A binder at this site has to satisfy several kinds of chemistry at once. Strand backbone offers hydrogen bonds, nonpolar side chains need cover from water, and lysines and arginines put positive charge close by. The target is 3-dehydroquinate dehydratase from Enterobacterales, possibly only part of the protein, and the binder is an antibody Fv. All structures and binding effects here come from computation, not measurement.

Target sequence: MRMPAGVKVIMSNHDFHKTPAQEDIIYRLRRMQDLGADLPKIAVMPQSPQDVLTLLAATLTMKEKYATRPLITMSMANPWR

Starting binder: VH: QVQLVQSGAEVKKPGSSVKVSCKASGGSISNLLISWVRQAPGQGLEWMGWIFPKNGVTNYAQKFQGRVIITADESSNTAYMELNSLKSEDTAVYYCAKLIFPGVRVPGDDEDDDIDIWGQGTMVTVSS VL: DIVLTQTPLSLPVSLGDQASISCRSSQSYVDFGGNSALHWYLQKPGQSPKLLIYKASNRYSGVPDRFSGSGSGTDFTLKISRVEAEDLGVYFCSQSDGDLAVTFGAGTKLELK

Predicted structure:
Amino acid sequence: MRMPAGVKVIMSNHDFHKTPAQEDIIYRLRRMQDLGADLPKIAVMPQSPQDVLTLLAATLTMKEKYATRPLITMSMANPWR
Amino acid sequence: QVQLVQSGAEVKKPGSSVKVSCKASGGSISNLLISWVRQAPGQGLEWMGWIFPKNGVTNYAQKFQGRVIITADESSNTAYMELNSLKSEDTAVYYCAKLIFPGVRVPGDDEDDDIDIWGQGTMVTVSS
Amino acid sequence: DIVLTQTPLSLPVSLGDQASISCRSSQSYVDFGGNSALHWYLQKPGQSPKLLIYKASNRYSGVPDRFSGSGSGTDFTLKISRVEAEDLGVYFCSQSDGDLAVTFGAGTKLELK
């Protein structure tokens, strides 16, 4: 499907229960990119501070190796509390 | 079959608050992303926010940020919407609803849980 | 912010007519499967909205096949091939965004001439 010029395609994925493994986060972002999203977004629920680091590591890898467009990654809570 | 049943109509004075309840029956509310939507008489639908009851995560429409509080109690299987500092413009029917949302499921799976459920609505009248 | 523009705002019909309602979005949103996040509701007087079409073109359970949805990107259409009395009411389109916030169109009142 081709969009008119200048129209942005926004796509998001949410995991309200957990933070997936790094490889799965990258998979979801790449799939959104492959499906034509101009702004892929993922939001996940941390269960520990380690989960936030997992998301950041996935974000860095995605940006360095695979991303051809801007992306948003979000941890939905503050687990340091 | 999950149903959403709301509390009864309310009449409020300006400056007061209202808290509307939304009880799930025939299933658990815990994994339902519950939205609140209002409709002033003769007007359209206005989304106010949602909650995911299992972990309490919320998202509020910017218009209501600071005035609306959406909560849930898994033990009573009930979600709540509280609207503070009421004005006459807040006179409306308030609905709770489970709406269809993109991307809640694990990637690559079919979206088999495309279910849309609305409560019966709660009339809130704000008058002096 | 997403803006949904419905046209027309009022649609007078005779029973048996074909009806067509347009919804134009200021942004394109798709779900993870690549489906448009655009839905259609009917609200009859005194009732809660009822979902008719989800993800642009899928009929919800129990919806008659005289209702069809089409479109992609930012331009969407709801068609009723043969209007019946039970179809009268206000039609809303809706779209969610990347934070799962929801916008509704202003509505189209389908009414008898």
């Amino acid at each position: 499907m081709r969009m008119p010029a200048g129209v942005k395609v926004i796509m998001s994925n949410h995991d309200f229960h957990k933070t997936p493994a790094q490889e799965d986060i990258i998979y979801r972002l790449r799939r959104m990119q492959d499906l034509g999203a101009d702004l892929p977004k993922i939001a996940v629920m941390p269960q520990s501070p380690q989960d936030v680091l997992t998301l950041l590591a996935a974000t860095l890898t995605m940006k360095e190796k695979y991303a051809t467009r801007p992306l948003i990654t979000m941890s939905m809570a503050n687990p340091w509390r | 079959q999950v149903q959403l049943v709301q509390s009864g109509a309310e009449v409020k004075k300006p400056g007061s608050s209202v808290k509307v309840s939304c009880k799930a029956s025939g299933g658990s509310i815990s994994n339902l992303l519950i939205s609140w939507v209002r409709q002033a008489p003769g007007q359209g639908l206005e989304w106010m926010g949602w909650i995911f009851p299992k972990n309490g995560v919320t998202n509020y429409a910017q218009k209501f940020q600071g005035r609306v509080i959406i909560t849930a109690d898994e033990s009573s299987n009930t979600a709540y919407m509280e609207l503070n500092s009421l004005k006459s413009e807040d006179t409306a029917v308030y609905y709770c609803a489970k709406l269809i949302f993109p991307g809640v499921r694990v990637p690559g799976d079919d979206e088999d849980d495309d279910i849309d459920i609305w409560g019966q609505g709660t009339m809130v009248t704000v008058s002096s | 912010d997403i803006v949904l523009t419905q046209t027309p705002l009022s649609l007078p019909v005779s029973l048996g007519d074909q009806a067509s309602i347009s919804c134009r979005s200021s942004q394109s949103y798709v779900d993870f499967g690549g489906n448009s996040a655009l839905h259609w509701y009917l609200q009859k007087p005194g009732q809660s909205p009822k979902l008719l079409i989800y993800k642009a073109s899928n009929r919800y359970s129990g919806v008659p096949d005289r209702f069809s949805g089409s479109g992609s990107g930012t331009d969407f259409t709801l068609k009723i091939s043969r209007v019946e009395a039970e179809d009268l009411g206000v039609y809303f389109c809706s779209q969610s965004d990347g934070d799962l916030a929801v916008t509704f169109g202003a509505g189209t009142k389908l009414e008898l001439k």

Numbering runs sequentially along each chain. Binder residues carry a heavy-chain or light-chain label, and unlabelled residues are the target's. At the start, light-chain CDR-L1 pairs with the strand at Ile10 and reaches the helix bearing Arg28, while heavy-chain side chains gather around Phe16 in a loop. Each step is compared with the reference, the best design so far.

The first step swaps heavy-chain valine 104 to phenylalanine and light-chain phenylalanine 32 to leucine, which weakens predicted affinity. Heavy-chain Val104 has no steady contact, whereas light-chain Phe32 rests against Asn13, Arg28, Arg31 and Met32. The variant cannot be placed reliably, so lost packing is only a guess.

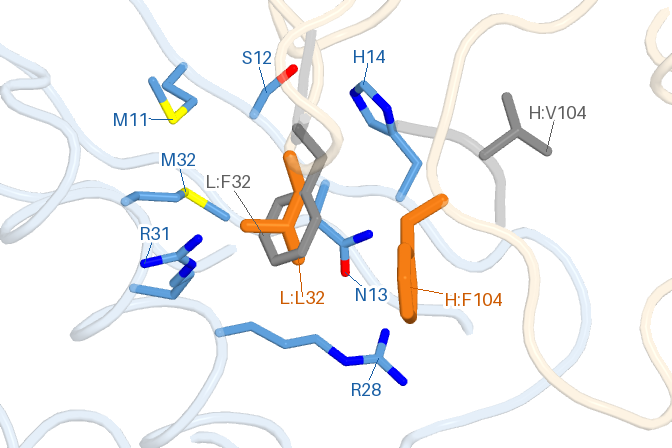
Light-chain phenylalanine 32 to leucine and heavy-chain valine 104 to phenylalanine near Asn13, Arg28 and Met32, with old side chains gray, new ones orange and target residues blue. The close-ups each come from a single predicted structure, whose polar contacts are dashed; only those that persist from model to model count as bonds in the text.

With heavy-chain phenylalanine 52 to glycine and light-chain leucine 100 to methionine, computed affinity falls. Both original side chains lie against Phe16. Glycine removes a whole ring and methionine is more flexible than leucine, so either could loosen that cluster, though no dependable pose shows it.

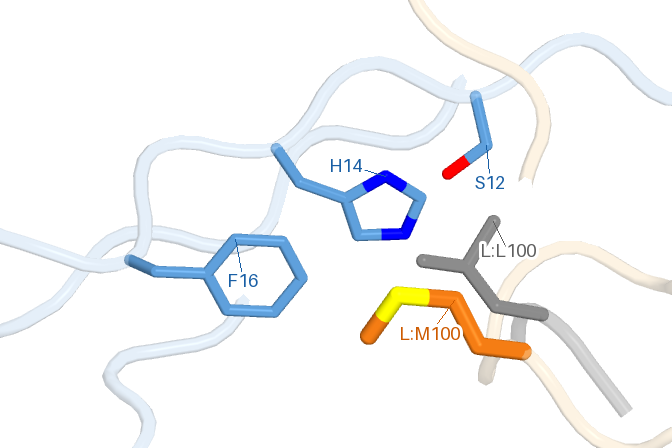
Light-chain leucine 100 to methionine, with Ser12, His14 and Phe16.

Swapping light-chain serine 28 to phenylalanine and light-chain aspartate 99 to histidine renders the binder less sticky in the prediction. The serine pairs backbone to backbone with Ile10, and the aspartate forms a salt bridge with Lys41. The new pose is uncertain, but histidine cannot supply that negative charge.

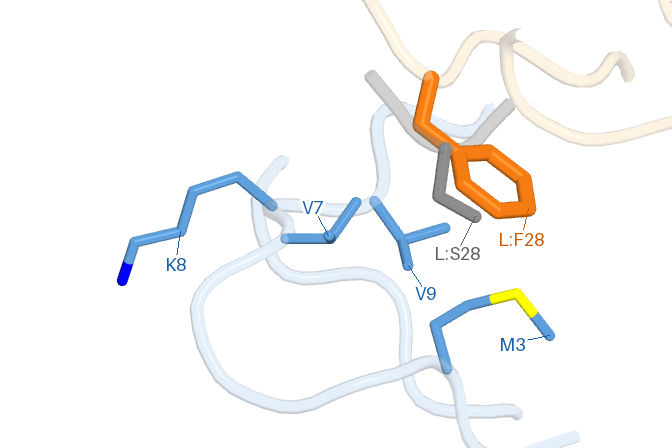
Light-chain serine 28 to phenylalanine, with Met3, Val7, Lys8 and Val9.

Heavy-chain asparagine 55 to leucine, alone, weakens predicted affinity. The asparagine hydrogen-bonds to the Phe16 backbone and touches Met45. Leucine is similar in size but has no polar group, a plausible reason why no convincing pose emerges.

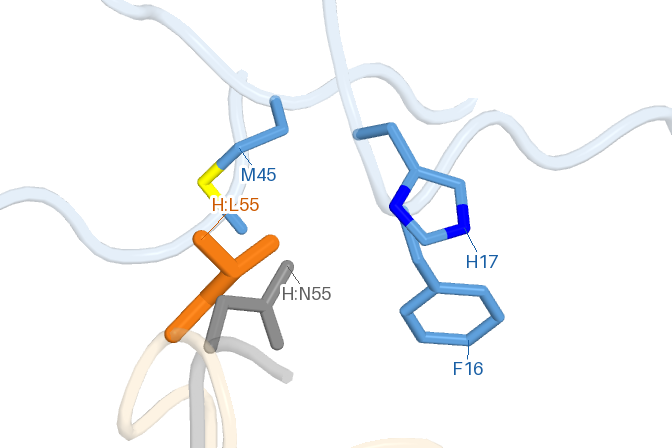
Heavy-chain asparagine 55 to leucine, with Phe16, His17 and Met45.

The next step takes heavy-chain asparagine 31 to histidine and light-chain phenylalanine 32 to methionine, and modelled affinity falls. The asparagine only grazes His17, while the phenylalanine lies against the helix. Again a design lacking this ring has no clear pose, but again a second swap clouds the cause.

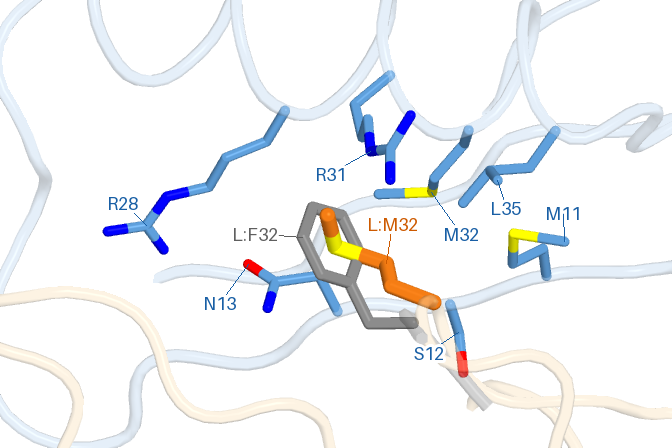
Light-chain phenylalanine 32 to methionine, with Asn13, Arg28, Arg31 and Met32.

Light-chain valine 30 to leucine and light-chain phenylalanine 32 to tryptophan render the binder far stickier in the prediction. The leucine keeps valine's contacts with Ile10 and Met11, reaches Val9 and adds backbone pairing with Ser12. The tryptophan also bonds to Ser12 through its backbone and extends the ring's packing to Tyr27. Together, the larger side chains may seat the loop more firmly along the strand. Both carry forward in the new reference.

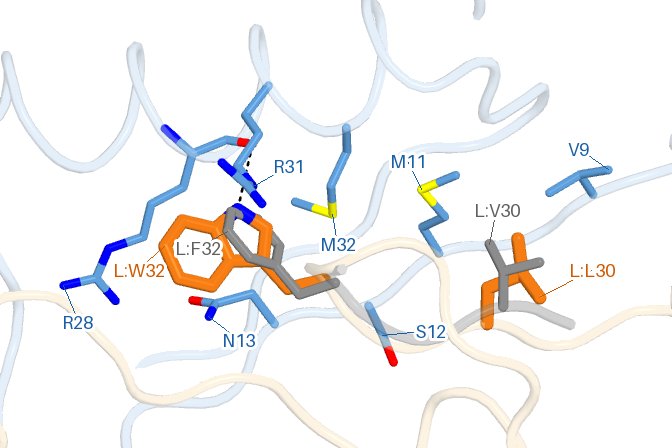
Light-chain phenylalanine 32 to tryptophan and valine 30 to leucine, with Val9, Met11, Ser12, Arg28 and Met32.

Light-chain tryptophan 32 to leucine weakens predicted affinity. Leucine still meets Arg28, Arg31 and Met32 but loses Asn13, Tyr27 and the Ser12 backbone bond. This lone swap suggests that the broad indole helps by spanning strand and helix.

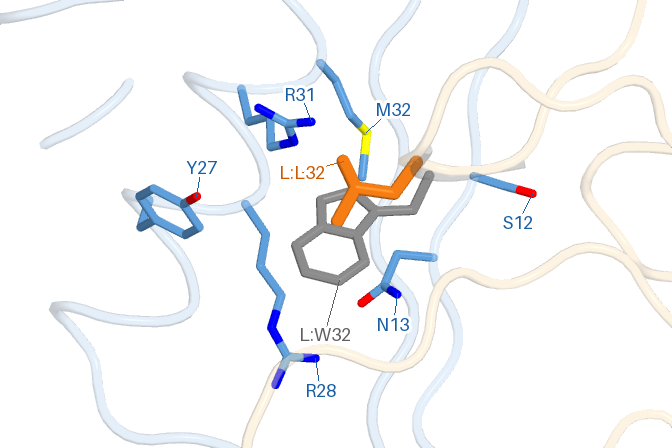
Light-chain tryptophan 32 to leucine, with Ser12, Asn13, Tyr27 and Arg28.

When heavy-chain proline 107 goes to threonine and light-chain leucine 100 to proline, computed affinity falls. The threonine merely brushes His17, where its predecessor has no steady contact. The new proline keeps His14 but leaves Phe16. A salt bridge appears between heavy-chain Asp109 and Lys18, apparently without making up for the losses.

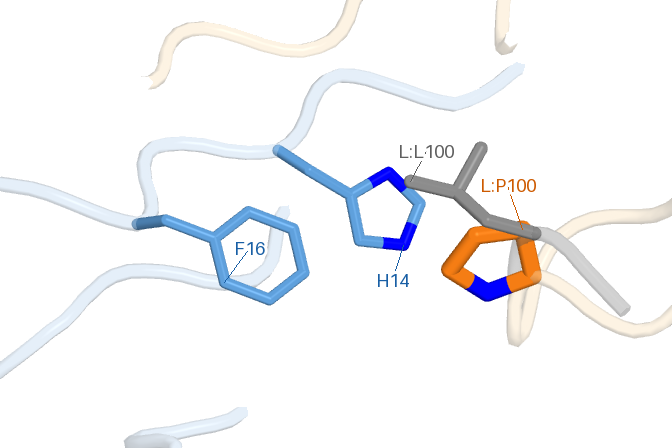
Light-chain leucine 100 to proline, with His14 and Phe16.

Light-chain tyrosine 29 to leucine and light-chain tryptophan 32 to phenylalanine leave the binder far less sticky in the model. The tyrosine covers Ile10, and the tryptophan links strand to helix. Shrinking both may unseat the loop, but with no trustworthy pose their effects cannot be separated.

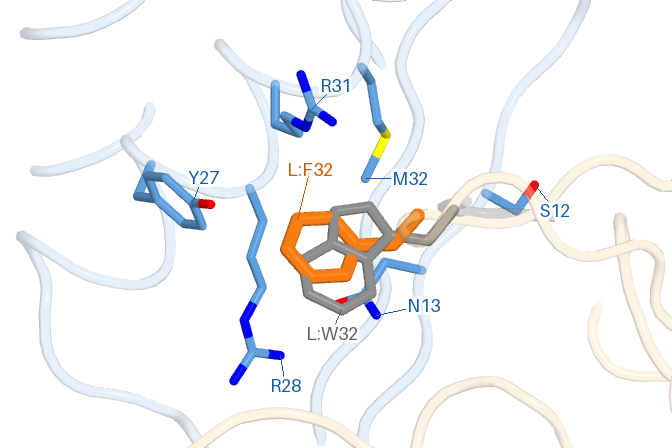
Light-chain tryptophan 32 to phenylalanine, with Ser12, Asn13, Tyr27 and Arg31.

Light-chain glycine 98 to threonine weakens predicted affinity. Threonine keeps the backbone hydrogen bonds to His14 and Lys41 and adds packing against Ile10 and Ser12, so contacts do not explain the loss. Its branched side chain may strain the loop.

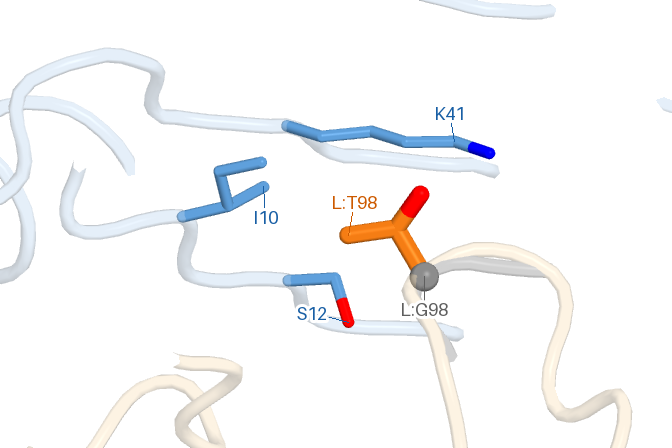
Light-chain glycine 98 to threonine, with Ile10, Ser12 and Lys41.

Heavy-chain proline 107 becomes glycine, and computed affinity falls sharply. The proline has no steady target contact, yet the variant finds no reliable pose. Proline restricts the backbone while glycine frees it, so the proline may help hold CDR-H3 in shape.

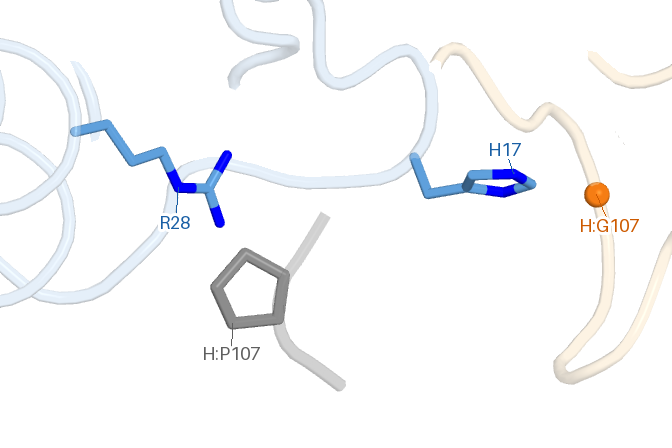
Heavy-chain proline 107 to glycine, with His17 and Arg28, the variant laid onto the earlier design's pose.

Light-chain glycine 33 to aspartate and light-chain glycine 98 to aspartate make the binder stickier in the prediction. Light-chain Asp33 turns a glancing contact into a salt bridge with Arg31. Light-chain Asp98 keeps its backbone bonds, packs against Ile10 and forms a salt bridge with Lys41, which threonine cannot do. Charge matching probably explains the gain, though neither swap is tested alone. Both join the reference.

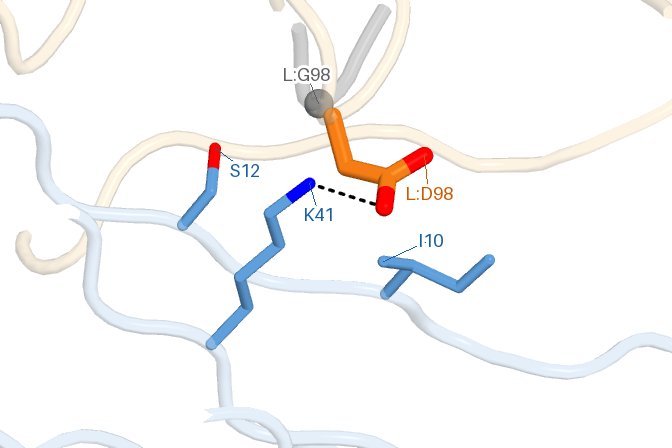
Light-chain glycine 98 to aspartate, with Ile10, Ser12 and Lys41.

Heavy-chain leucine 32 to arginine improves predicted affinity and is carried forward. Neither side chain touches the target steadily, so there is no direct explanation. Elsewhere, light-chain Ser28 gains backbone pairing with Lys8, while light-chain Leu30 loses Val9.

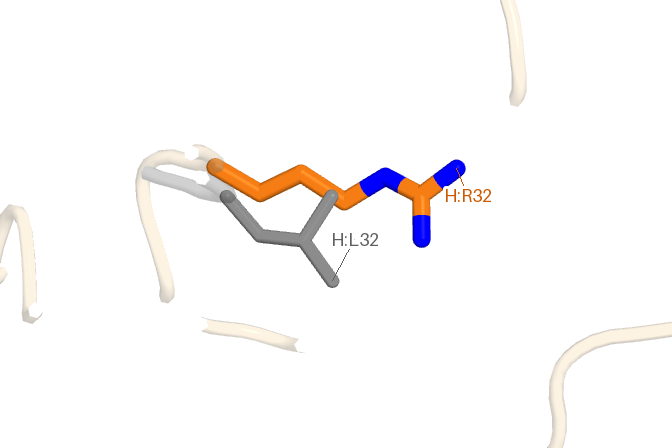
Heavy-chain leucine 32 to arginine, with no target residue close enough to draw.

With heavy-chain leucine 33 to threonine and heavy-chain valine 106 to methionine, modelled affinity drops steeply. Threonine all but loses the leucine's contact with Phe16, and methionine reaches Arg28, whereas valine skims His17. Heavy-chain Arg105 loses its backbone bonds to His14 and Phe16, and heavy-chain Asp109 approaches the like-charged Asp15. CDR-H3 seems to have shifted, with either swap a possible cause.

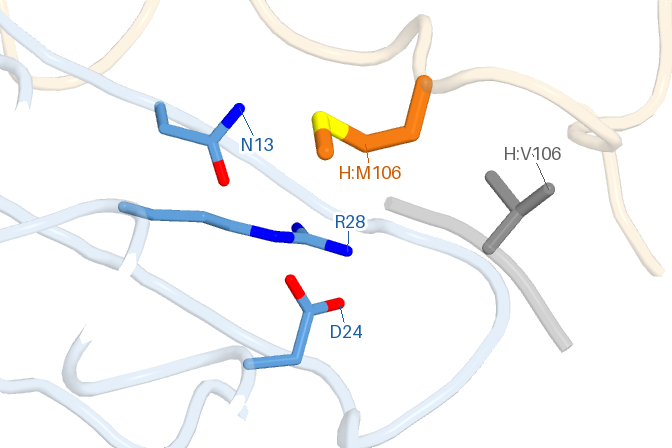
Heavy-chain valine 106 to methionine, with Asn13, Asp24 and Arg28, the old binder laid onto the new pose.

Heavy-chain aspartate 113 to glutamate and light-chain tryptophan 32 to leucine leave the binder about as sticky as the reference in the prediction, and neither is kept. Neither acid contacts the target steadily. Leucine again gives up Tyr27 and the Ser12 bond, but here retains Asn13 and a backbone bond to Arg31. The newer salt bridges may make the indole less necessary, or the glutamate may compensate indirectly.

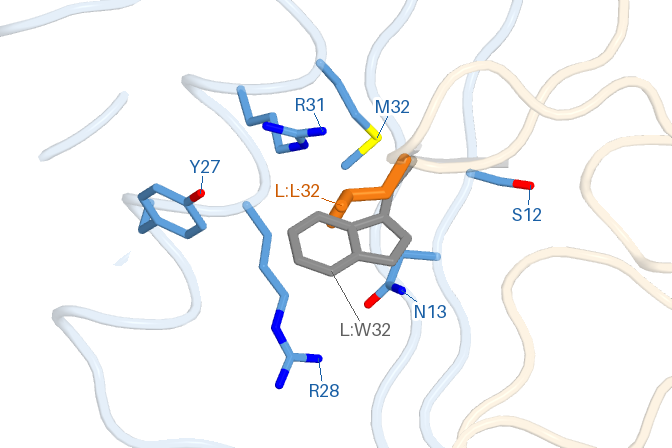
Light-chain tryptophan 32 to leucine, with Ser12, Asn13, Tyr27 and Arg31.

Light-chain leucine 100 to phenylalanine greatly weakens predicted affinity. The ring still touches His14 and Phe16, but heavy-chain Trp50 loses Phe16 and heavy-chain Gly103 loses its backbone bond to His14. Despite new contacts elsewhere, the extra bulk seems to disturb a closely fitted cluster.

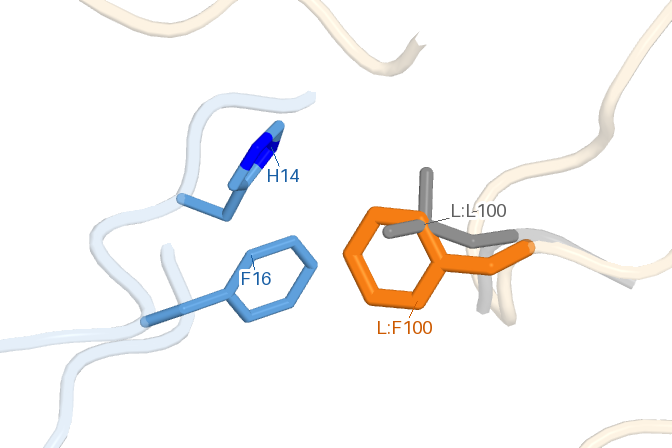
Light-chain leucine 100 to phenylalanine, with His14 and Phe16.

On swapping heavy-chain valine 104 to glycine and heavy-chain arginine 105 to glutamate, computed affinity falls. The valine packs against Phe16, and the arginine lies against Asp15 while pairing with the His14 and Phe16 backbone. Neither replacement keeps steady contact. Reversing the charge removes a possible repulsion from Arg28 but may introduce one with Asp15, and glycine may loosen the loop.

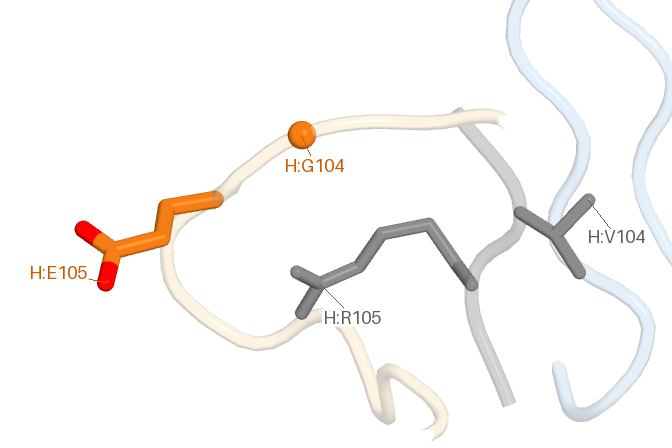
Heavy-chain arginine 105 to glutamate and valine 104 to glycine, the old binder laid onto the new pose, with no target residue close enough to draw.

The best design overall carries light-chain Leu30, Trp32, Asp33 and Asp98 together with heavy-chain Arg32. It is predicted to bind far better than the start, with a confidently modelled interface.

Final binder: VH: QVQLVQSGAEVKKPGSSVKVSCKASGGSISNRLISWVRQAPGQGLEWMGWIFPKNGVTNYAQKFQGRVIITADESSNTAYMELNSLKSEDTAVYYCAKLIFPGVRVPGDDEDDDIDIWGQGTMVTVSS VL: DIVLTQTPLSLPVSLGDQASISCRSSQSYLDWDGNSALHWYLQKPGQSPKLLIYKASNRYSGVPDRFSGSGSGTDFTLKISRVEAEDLGVYFCSQSDDDLAVTFGAGTKLELK

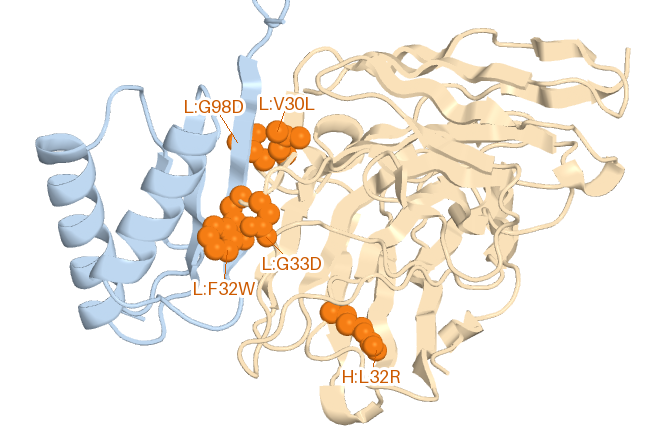
The whole final complex, with the target pale blue, the binder pale orange and side chains that differ from the start as orange spheres.

The predictions favor a binder that pairs its backbone with the target from Lys8 to Phe16, using light-chain residues 28, 30 and 32 and heavy-chain residues 103 and 105. Along the strand they favor light-chain Tyr29 over Ile10 and light-chain Leu30 against Met11. A broad aromatic at light-chain 32 suits the helix, although leucine is tolerated in one later design. Acids at light-chain 33, 98 and 99 complement Arg31 and Lys41.

Around Phe16, the favored arrangement is a snug nonpolar cluster of heavy-chain Leu33, Trp50, Phe52 and Val104 with light-chain Leu100, bordered by polar heavy-chain Asn55. The predictions disfavor thinning that cluster, crowding it with phenylalanine at light-chain 100, or placing threonine at light-chain 98. They also favor keeping heavy-chain Pro107 and Arg32, whose benefits are not explained by direct contact.